User: I want to learn what makes a nanobody suit this target, the CSD domain-containing protein from Alphaproteobacteria. These are the two chains I'm starting from.
Target: MQENSTVQSTVEIRDGIECKVKWFNTAKGFGFVEPLDGTGDAFVHISVLQSKGLQGLPEGAPIICDLTAGARGQQVQRIHDLGPAPVLDQRDGDTELIEGIVKFFDTEKGFGFVTPDDESRDIFVHMKALEKSGLGILEATQRVRLNVTDGDKGPLAEGVELL
Starting nanobody: QVQLVESGGGLVQAGGSLRLSCAASGSSQTQMSSGWYRQAPGKQRELVAAIFEVTPVTYADSVKGRFTLSRDNAKNTVYLQMNSLKPEDTAVYYCNVSLFQYYWGQGTQVTVSS

This is the structural model for those sequences.
């Protein structure tokens, strides 16, 4: 029985591959994109984003990447293009688009609040909503548009757009 | 802070033309992607046209051949030339740009009368 094979580390670099952002977790510093050619998910580390000045990737966004294949699967080597922003889904009748001003956002605690323009109840924003929208932080006084639903403890943002 | 200033909207007769512009202020960073979306009453916001660093310009099928997207990197401005306008093009038009984050404009109304 011959098990002696020389396994060469084959780095197949595939340039300019069309992908779709699956998710990116800014707190953990990684995520995945899905190549449209059906070859399976590709890992993306935050360092690849930082070389382009990006802080996150919005779910569903088109993205053009260079991919490498390694022992642990595909990995994004480089981002060429980040496509147009995904539109916040409005087909769910339980959500409403609301504009307002960021009151504060605490990046260490992972939440903040937005004061709506009509001055109704402040809207709670969790870091997950930012990450889904491809955002890394919010700063007080920023204008935003939120996709808002009724949560157990009041209005809750499910997505965020910077205005 | 980064802000987008949209201009060029208004009322126009069918068959007419408008040119929208969107200038980004508060950053000298080159835009990675930029473009225009629109939202008609009672409808979802849809992509109209987007320009990228390396990928060819993308147009919605409903506007191909009538609209032209261009970008002036020196002025940090993206333009949408809209020709042969139809009443179906009536919508609020929103600029979107990606610097280090996505930014949206407040919207500019385009109304095409028959």
């Amino acid at each position: 029985m011959q098990e002696n094979s020389t396994v060469q580390s084959t780095v197949e670099i595939r340039d300019g591959i069309e992908c779709k952002v699956k998710w990116f977790n800014t707190a953990k510093g990684f995520g995945f994109v899905e190549p449209l050619d059906g070859t399976g998910d590709a890992f993306v580390h935050i360092s690849v984003l930082q070389s382009k000045g990006l802080q996150g990737l919005p779910e569903g966004a088109p993205i053009i990447c260079d991919l490498t294949a390694g022992a642990r699967g595909q990995q994004v080597q480089r981002i060429h293009d980040l496509g147009p922003a995904p539109v916040l889904d409005q087909r769910d009748g339980d959500t409403e688009l609301i504009e307002g001003i960021v009151k504060f956002f605490d990046t260490e605690k992972g939440f903040g609040f937005v004061t709506p323009d009509d001055e109704s109840r402040d809207i709670f924003v969790h870091m997950k909503a930012l990450e889904k929208s491809g955002l890394g932080i919010l700063e007080a006084t920023q204008r935003v548009r939120l996709n808002v639903t009724d949560g157990d403890k009041g209005p809750l943002a499910e997505g965020v757009e910077l205005l | 802070q980064v802000q987008l200033v949209e201009s060029g909207g208004g009322l126009v007769q069918a068959g007419g033309s408008l040119r929208l512009s969107c200038a980004a202020s508060g950053s000298s960073q080159t835009q990675m992607s930029s473009g225009w979306y629109r939202q008609a009453p009672g409808k979802q916001r849809e992509l109209v046209a987007a320009i990228f660093e390396v990928t060819p310009v993308t147009y919605a099928d409903s506007v191909k051949g009538r609209f032209t997207l261009s970008r002036d990197n020196a002025k940090n401005t993206v333009y949408l030339q809209m020709n042969s306008l139809k009443p179906e093009d009536t919508a609020v038009y929103y600029c979107n740009v990606s610097l280090f984050q996505y930014y949206w404009g407040q919207g500019t109304q385009v109304t095409v009368s028959s």
How does the starting design sit?

Model: Everything here, poses and rankings alike, comes from computation; no assay stands behind it. Residues are numbered straight along each chain, not by an antibody scheme.

In the model, the nanobody's CDR2 lies along the target strand H80-D81-L82. There E53 forms a salt bridge with the target's K52, and the backbones of E53, V54 and T55 hydrogen-bond to D81. F52 packs on G83 and P84. In CDR3, Y102 packs among P58, L82, P84 and A85, while Q101 hydrogen-bonds to Q55 and packs on L135 and L162. From the framework, R45 pairs with E161.

User: Take a double mutant first: V54→P in CDR2 with Y102→H in CDR3. What happens?

Model: It ranks far lower, so the starting design remains the parent sequence. V54 packs on D81 and Y102 fills the proline-lined pocket, but the mutant has no reliably predicted placement, so its new contacts can't be read. Histidine is smaller and more polar than tyrosine, which may suit that pocket less. The pair can't be separated here.

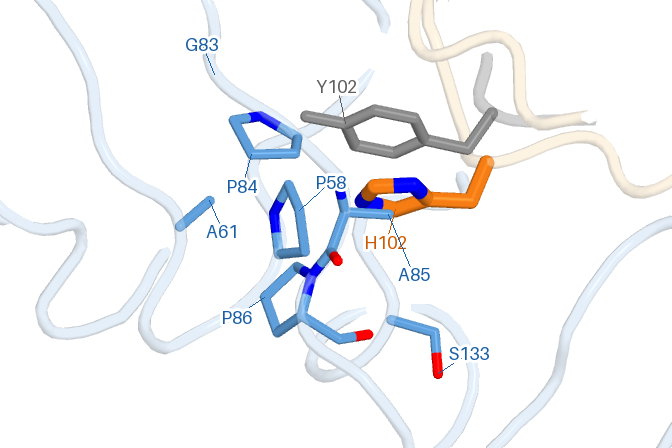
Y102→H, with the old side chain in gray, the new one in orange and target residues including P58, G83, P84 and A85 in blue. Dashes in these pictures mark polar contacts in a single prediction; the text counts only contacts that most of the models share.

User: And A50→I with F52→L, both in CDR2?

Model: Computed binding goes down sharply, and the parent sequence stays. A50 has no steady target contact, while F52 packs on G83 and P84. Leucine gives up the aromatic ring and isoleucine adds bulk, but the model finds no dependable pose, so neither can be singled out as the cause.

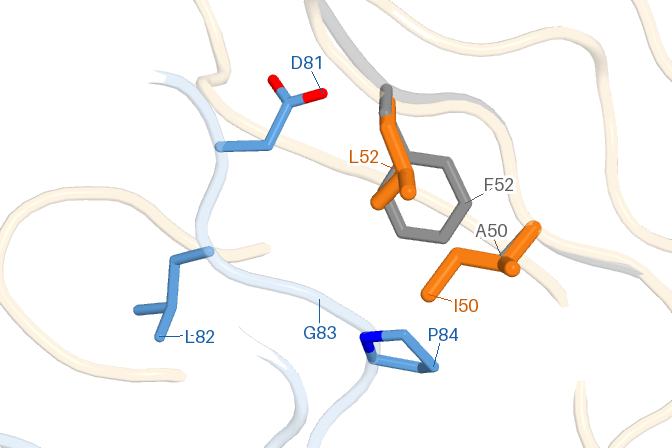
F52→L and A50→I near D81, L82, G83 and P84 of the target.

User: Now a single replacement: Q101→E in CDR3, nearly the same size but charged.

Model: It is predicted to be very harmful, and it is not kept. In the parent sequence, Q101 hydrogen-bonds to the target's Q55 and packs on L135 and L162. With E101, the predicted complex loses its definition. As size hardly changes, the likely problem is a negative charge where a neutral amide fits.

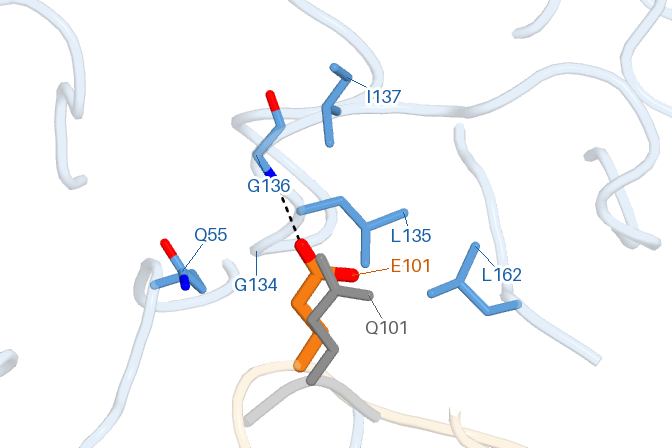
Q101→E beside Q55, L135, G136, I137 and L162 of the target.

User: What about V54→K alone, in CDR2?

Model: This mutant ranks higher and becomes the new parent sequence. The contacts don't clearly say why: V54 packs on D81, whereas K54 holds no steady target contact. Nearby, S33 gains contacts with G83 and P84, while Q39, R45 and L47 each lose one. A charged side chain may simply tolerate this exposed edge better than a greasy one.

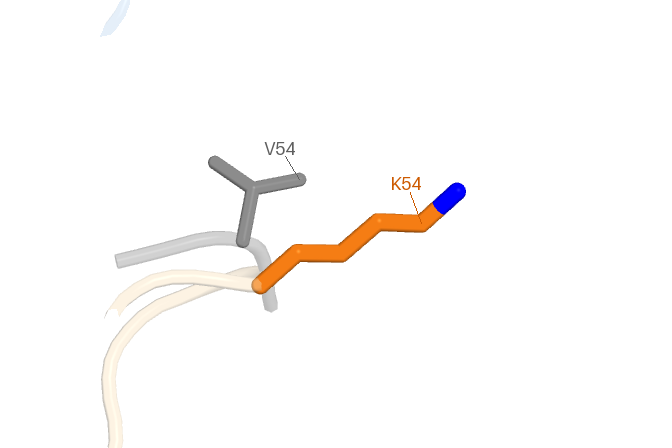
V54→K, where no target residue lies close enough to be drawn.

User: With K54 in place, try E53→M in CDR2 and L99→F in CDR3.

Model: Predicted affinity decreases, so both are dropped. E53 sits against D81 in this parent sequence, and M53 only grazes it. L99 has a marginal touch on L54, which F99 doesn't keep. Methionine's loss of charge and polarity may matter beside such polar neighbors, but the two replacements are not tested apart.

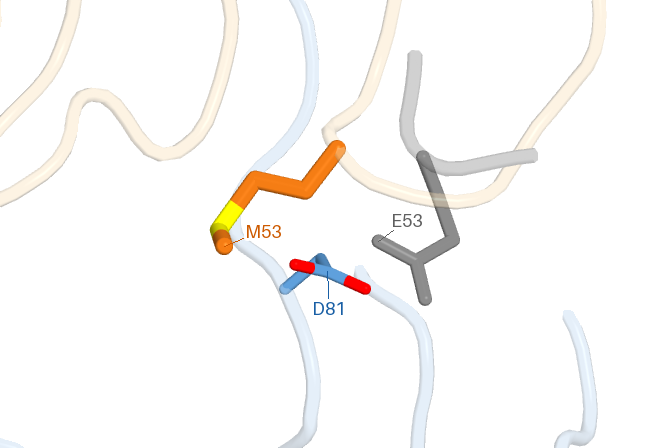
E53→M next to D81 of the target.

User: Next, F52→L with T55→V, again in CDR2.

Model: The pair ranks far lower, and the parent sequence is unchanged. F52 spreads over P62, I63, I64, D81, L82, G83 and P84; L52 keeps only I64, G83 and P84. Meanwhile V55 packs on E18, which T55 scarcely reaches. A nonpolar side chain against a charged one is a poor match, though the pairing hides how much each replacement costs.

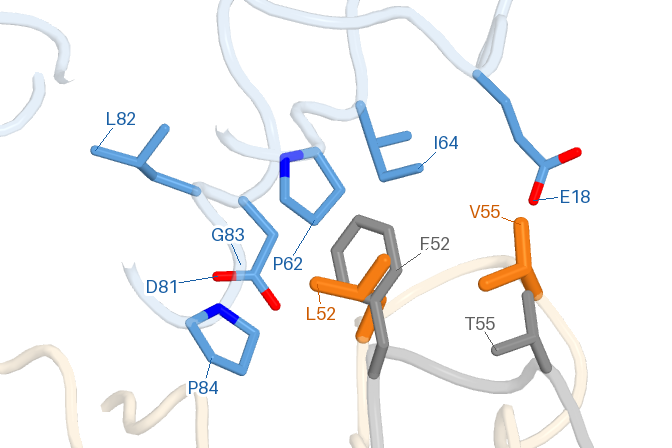
F52→L and T55→V among E18, P62, I64, D81, G83 and P84 of the target.

User: Then two in CDR3: S98→M and Y102→D.

Model: Computed binding falls a long way, and neither is carried forward. The side chain of S98 hydrogen-bonds to the backbone of L82. Y102 packs on P58, L82, P84, A85 and P86 and also hydrogen-bonds to backbone in that loop. The mutant's pose is too uncertain to read. A small, charged aspartate seems a weak substitute for a large aromatic among prolines, but S98→M may contribute too.

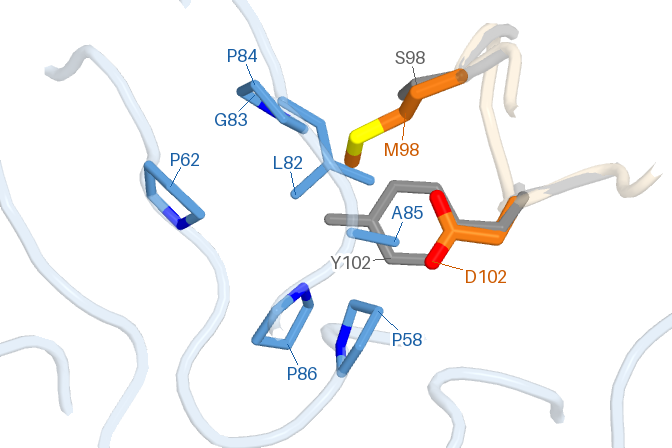
Y102→D and S98→M near P58, L82, P84, A85 and P86 of the target.

User: S98→R by itself?

Model: Predicted to be harmful, so S98 stays. R98 still hydrogen-bonds to the backbone of L82 and even packs on it, so the local contact survives. The losses lie elsewhere: M32 leaves D81 and L82, and Y37 leaves A85. A side chain this much larger may crowd its neighbors.

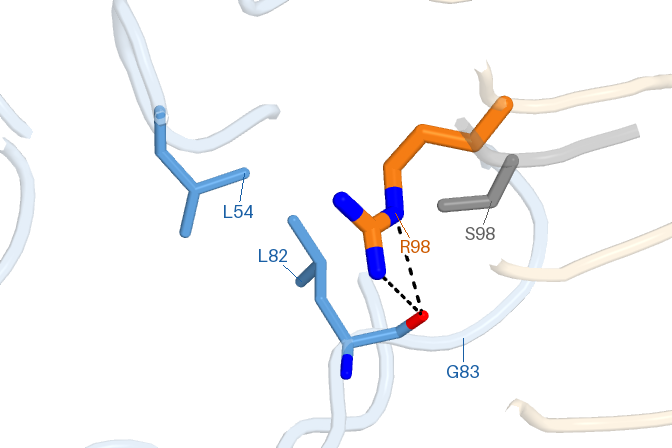
S98→R beside L54, L82 and G83 of the target.

User: Now S33→W in CDR1 together with F52→P in CDR2.

Model: This mutant ranks higher, and both replacements enter the parent sequence. S33 gives up hydrogen bonds to the backbone of L82 and G83, while W33 packs on G83 and P84. F52's broad packing shrinks to P52 on D81. Q1 also gains hydrogen bonds to T141 and the backbone of A140. A large aromatic against glycine and proline is a plausible benefit, but the two changes are never separated.

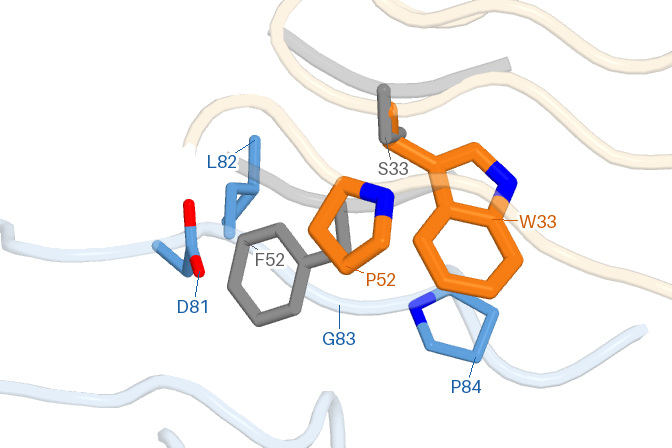
F52→P and S33→W around D81, L82, G83 and P84 of the target.

User: On top of that, M32→L in CDR1 and F100→D in CDR3?

Model: Computed binding goes up again, and both are kept. L32 holds M32's contacts with K52 and L54 and adds L82. D100 keeps the backbone-to-backbone hydrogen bond with Q55 and the packing on it, but gives up I137. Aspartate may suit polar Q55 better than phenylalanine does; which replacement matters more is unknown.

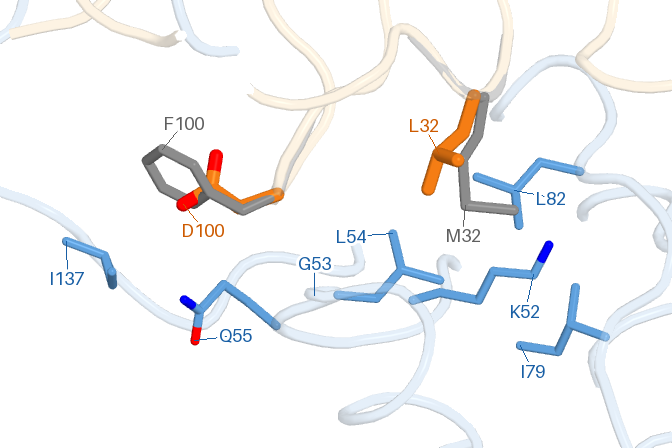
F100→D and M32→L near K52, L54, Q55, L82 and I137 of the target.

User: Does Q101→E fare differently in this new background?

Model: No, it ranks far lower here too and is rejected. Q101 now packs on Q55, L135, I137 and L162, and its side chain hydrogen-bonds to the backbone of G136 and I137. With E101, no trustworthy arrangement emerges. The same single change hurts in two backgrounds, which again points to the added charge.

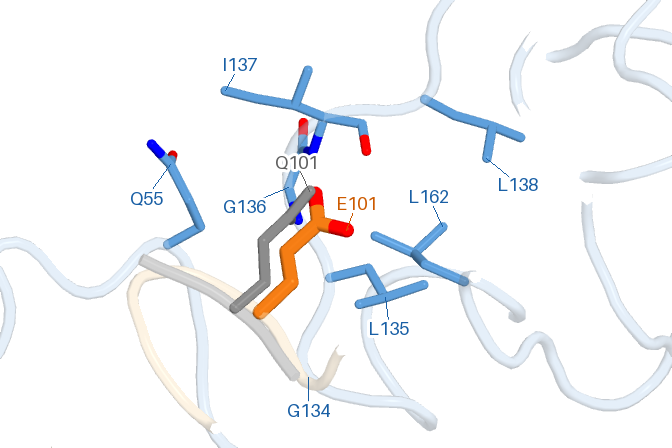
Q101→E in the later background, near Q55, L135, G136, I137 and L162 of the target.

User: How about K54→R with Y102→H?

Model: Predicted affinity decreases, and the parent sequence stands. R54 looks well placed, with a salt bridge to D66 and a hydrogen bond to H80. H102 still hydrogen-bonds to backbone at L82 and G83 and packs on G83 and P84, but loses the packing on P58 and A85. The smaller ring may fill less of the pocket, although the arginine isn't cleared by this test.

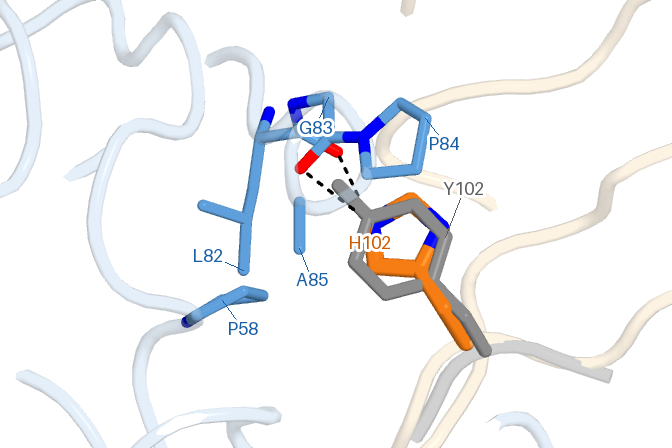
Y102→H by P58, L82, G83, P84 and A85 of the target.

User: And K54→D with Q101→E?

Model: It is predicted to be strongly harmful, and nothing is kept. K54 packs on H80 near D81, and Q101 has the contacts already described; the mutant yields no pose worth interpreting. Q101→E does comparable harm alone, so this says little about D54, though a second acid near D81 would be expected to repel it.

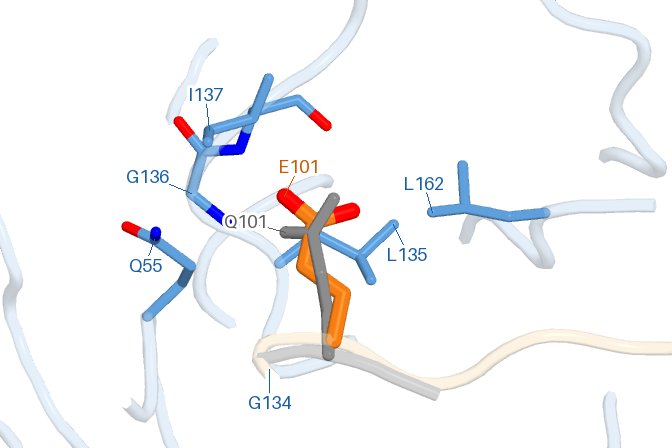
Q101→E, from the pair with K54→D, near Q55, L135, G136, I137 and L162 of the target.

User: L32→V in CDR1, a slightly shorter side chain?

Model: It makes practically no difference, so L32 stays. V32 keeps its packing on L82 but lets go of K52 and L54. A smaller aliphatic group seems to be enough here, so those two contacts probably carry little weight.

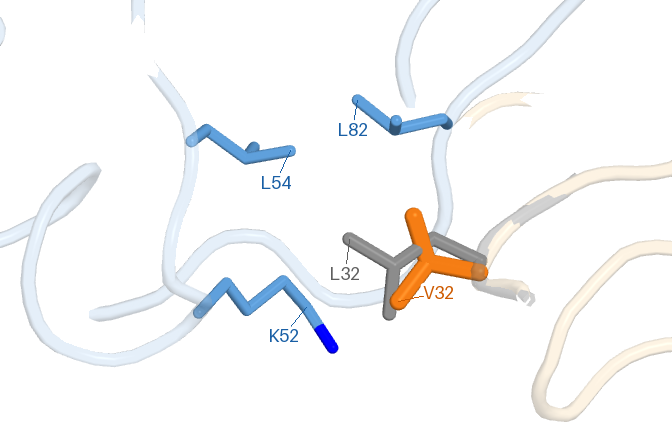
L32→V beside K52, L54 and L82 of the target.

User: Finally, K54→N in CDR2?

Model: Predicted to be harmless, with a ranking about level, so K54 remains. N54 still packs on H80, and its backbone still hydrogen-bonds to D81. Its side chain adds a hydrogen bond to the backbone of H80, and the lysine's closeness to like-charged K52 disappears. A polar side chain seems to suffice, with or without charge.

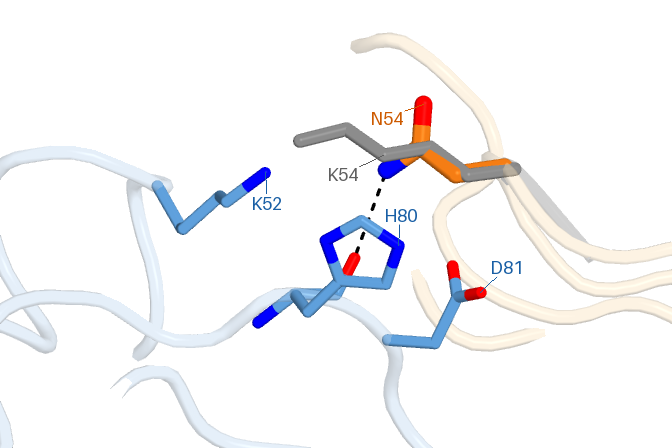
K54→N near K52, H80 and D81 of the target.

User: Which sequence comes out on top?

Model: The one carrying V54→K, S33→W, F52→P, M32→L and F100→D, which ranks far higher than the starting design and has a confidently predicted interface.
Final nanobody: QVQLVESGGGLVQAGGSLRLSCAASGSSQTQLWSGWYRQAPGKQRELVAAIPEKTPVTYADSVKGRFTLSRDNAKNTVYLQMNSLKPEDTAVYYCNVSLDQYYWGQGTQVTVSS

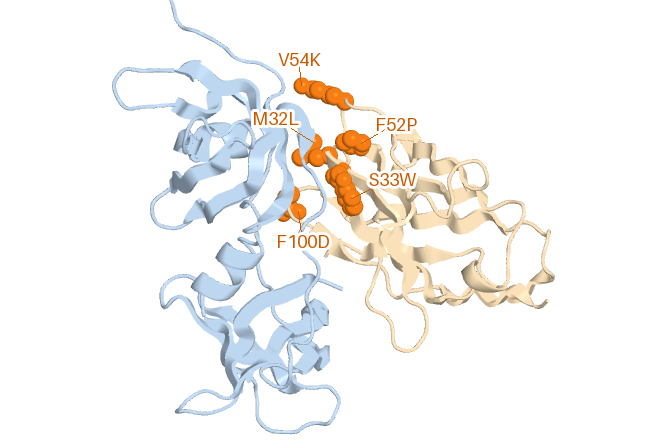
The whole final complex, with the target in pale blue, the binder in pale orange and the changed side chains as orange spheres.

User: So what does this target want from a binder?

Model: The clearest signal is at position 101. The predictions favor a neutral glutamine against Q55 and the 135-137 loop, and glutamate there should be avoided.

At 102 they favor tyrosine, a large aromatic that can also hydrogen-bond, among P58, G83 and A85. Histidine and aspartate appear only in losing pairs, so that lesson is less certain. Position 98 favors small serine over arginine.

Along the H80-D81 edge, position 54 favors a polar side chain: lysine ranks above valine, and asparagine matches lysine. Keeping E53 near K52 and T55 near D81 looks sensible, though their replacements were tested only in pairs.

At 33 and 52, tryptophan with proline is favored as a pair. Leucine at 52 loses in both its pairings, yet proline succeeds with fewer contacts than phenylalanine, so contact area alone is a poor guide. At 32, a modest aliphatic side chain is enough, and aspartate at 100 is favored only alongside L32.

The framework helps too: R45 pairs with E161, and W104 joins L162 backbone to backbone. Neither was varied, so their importance is inferred from the model alone.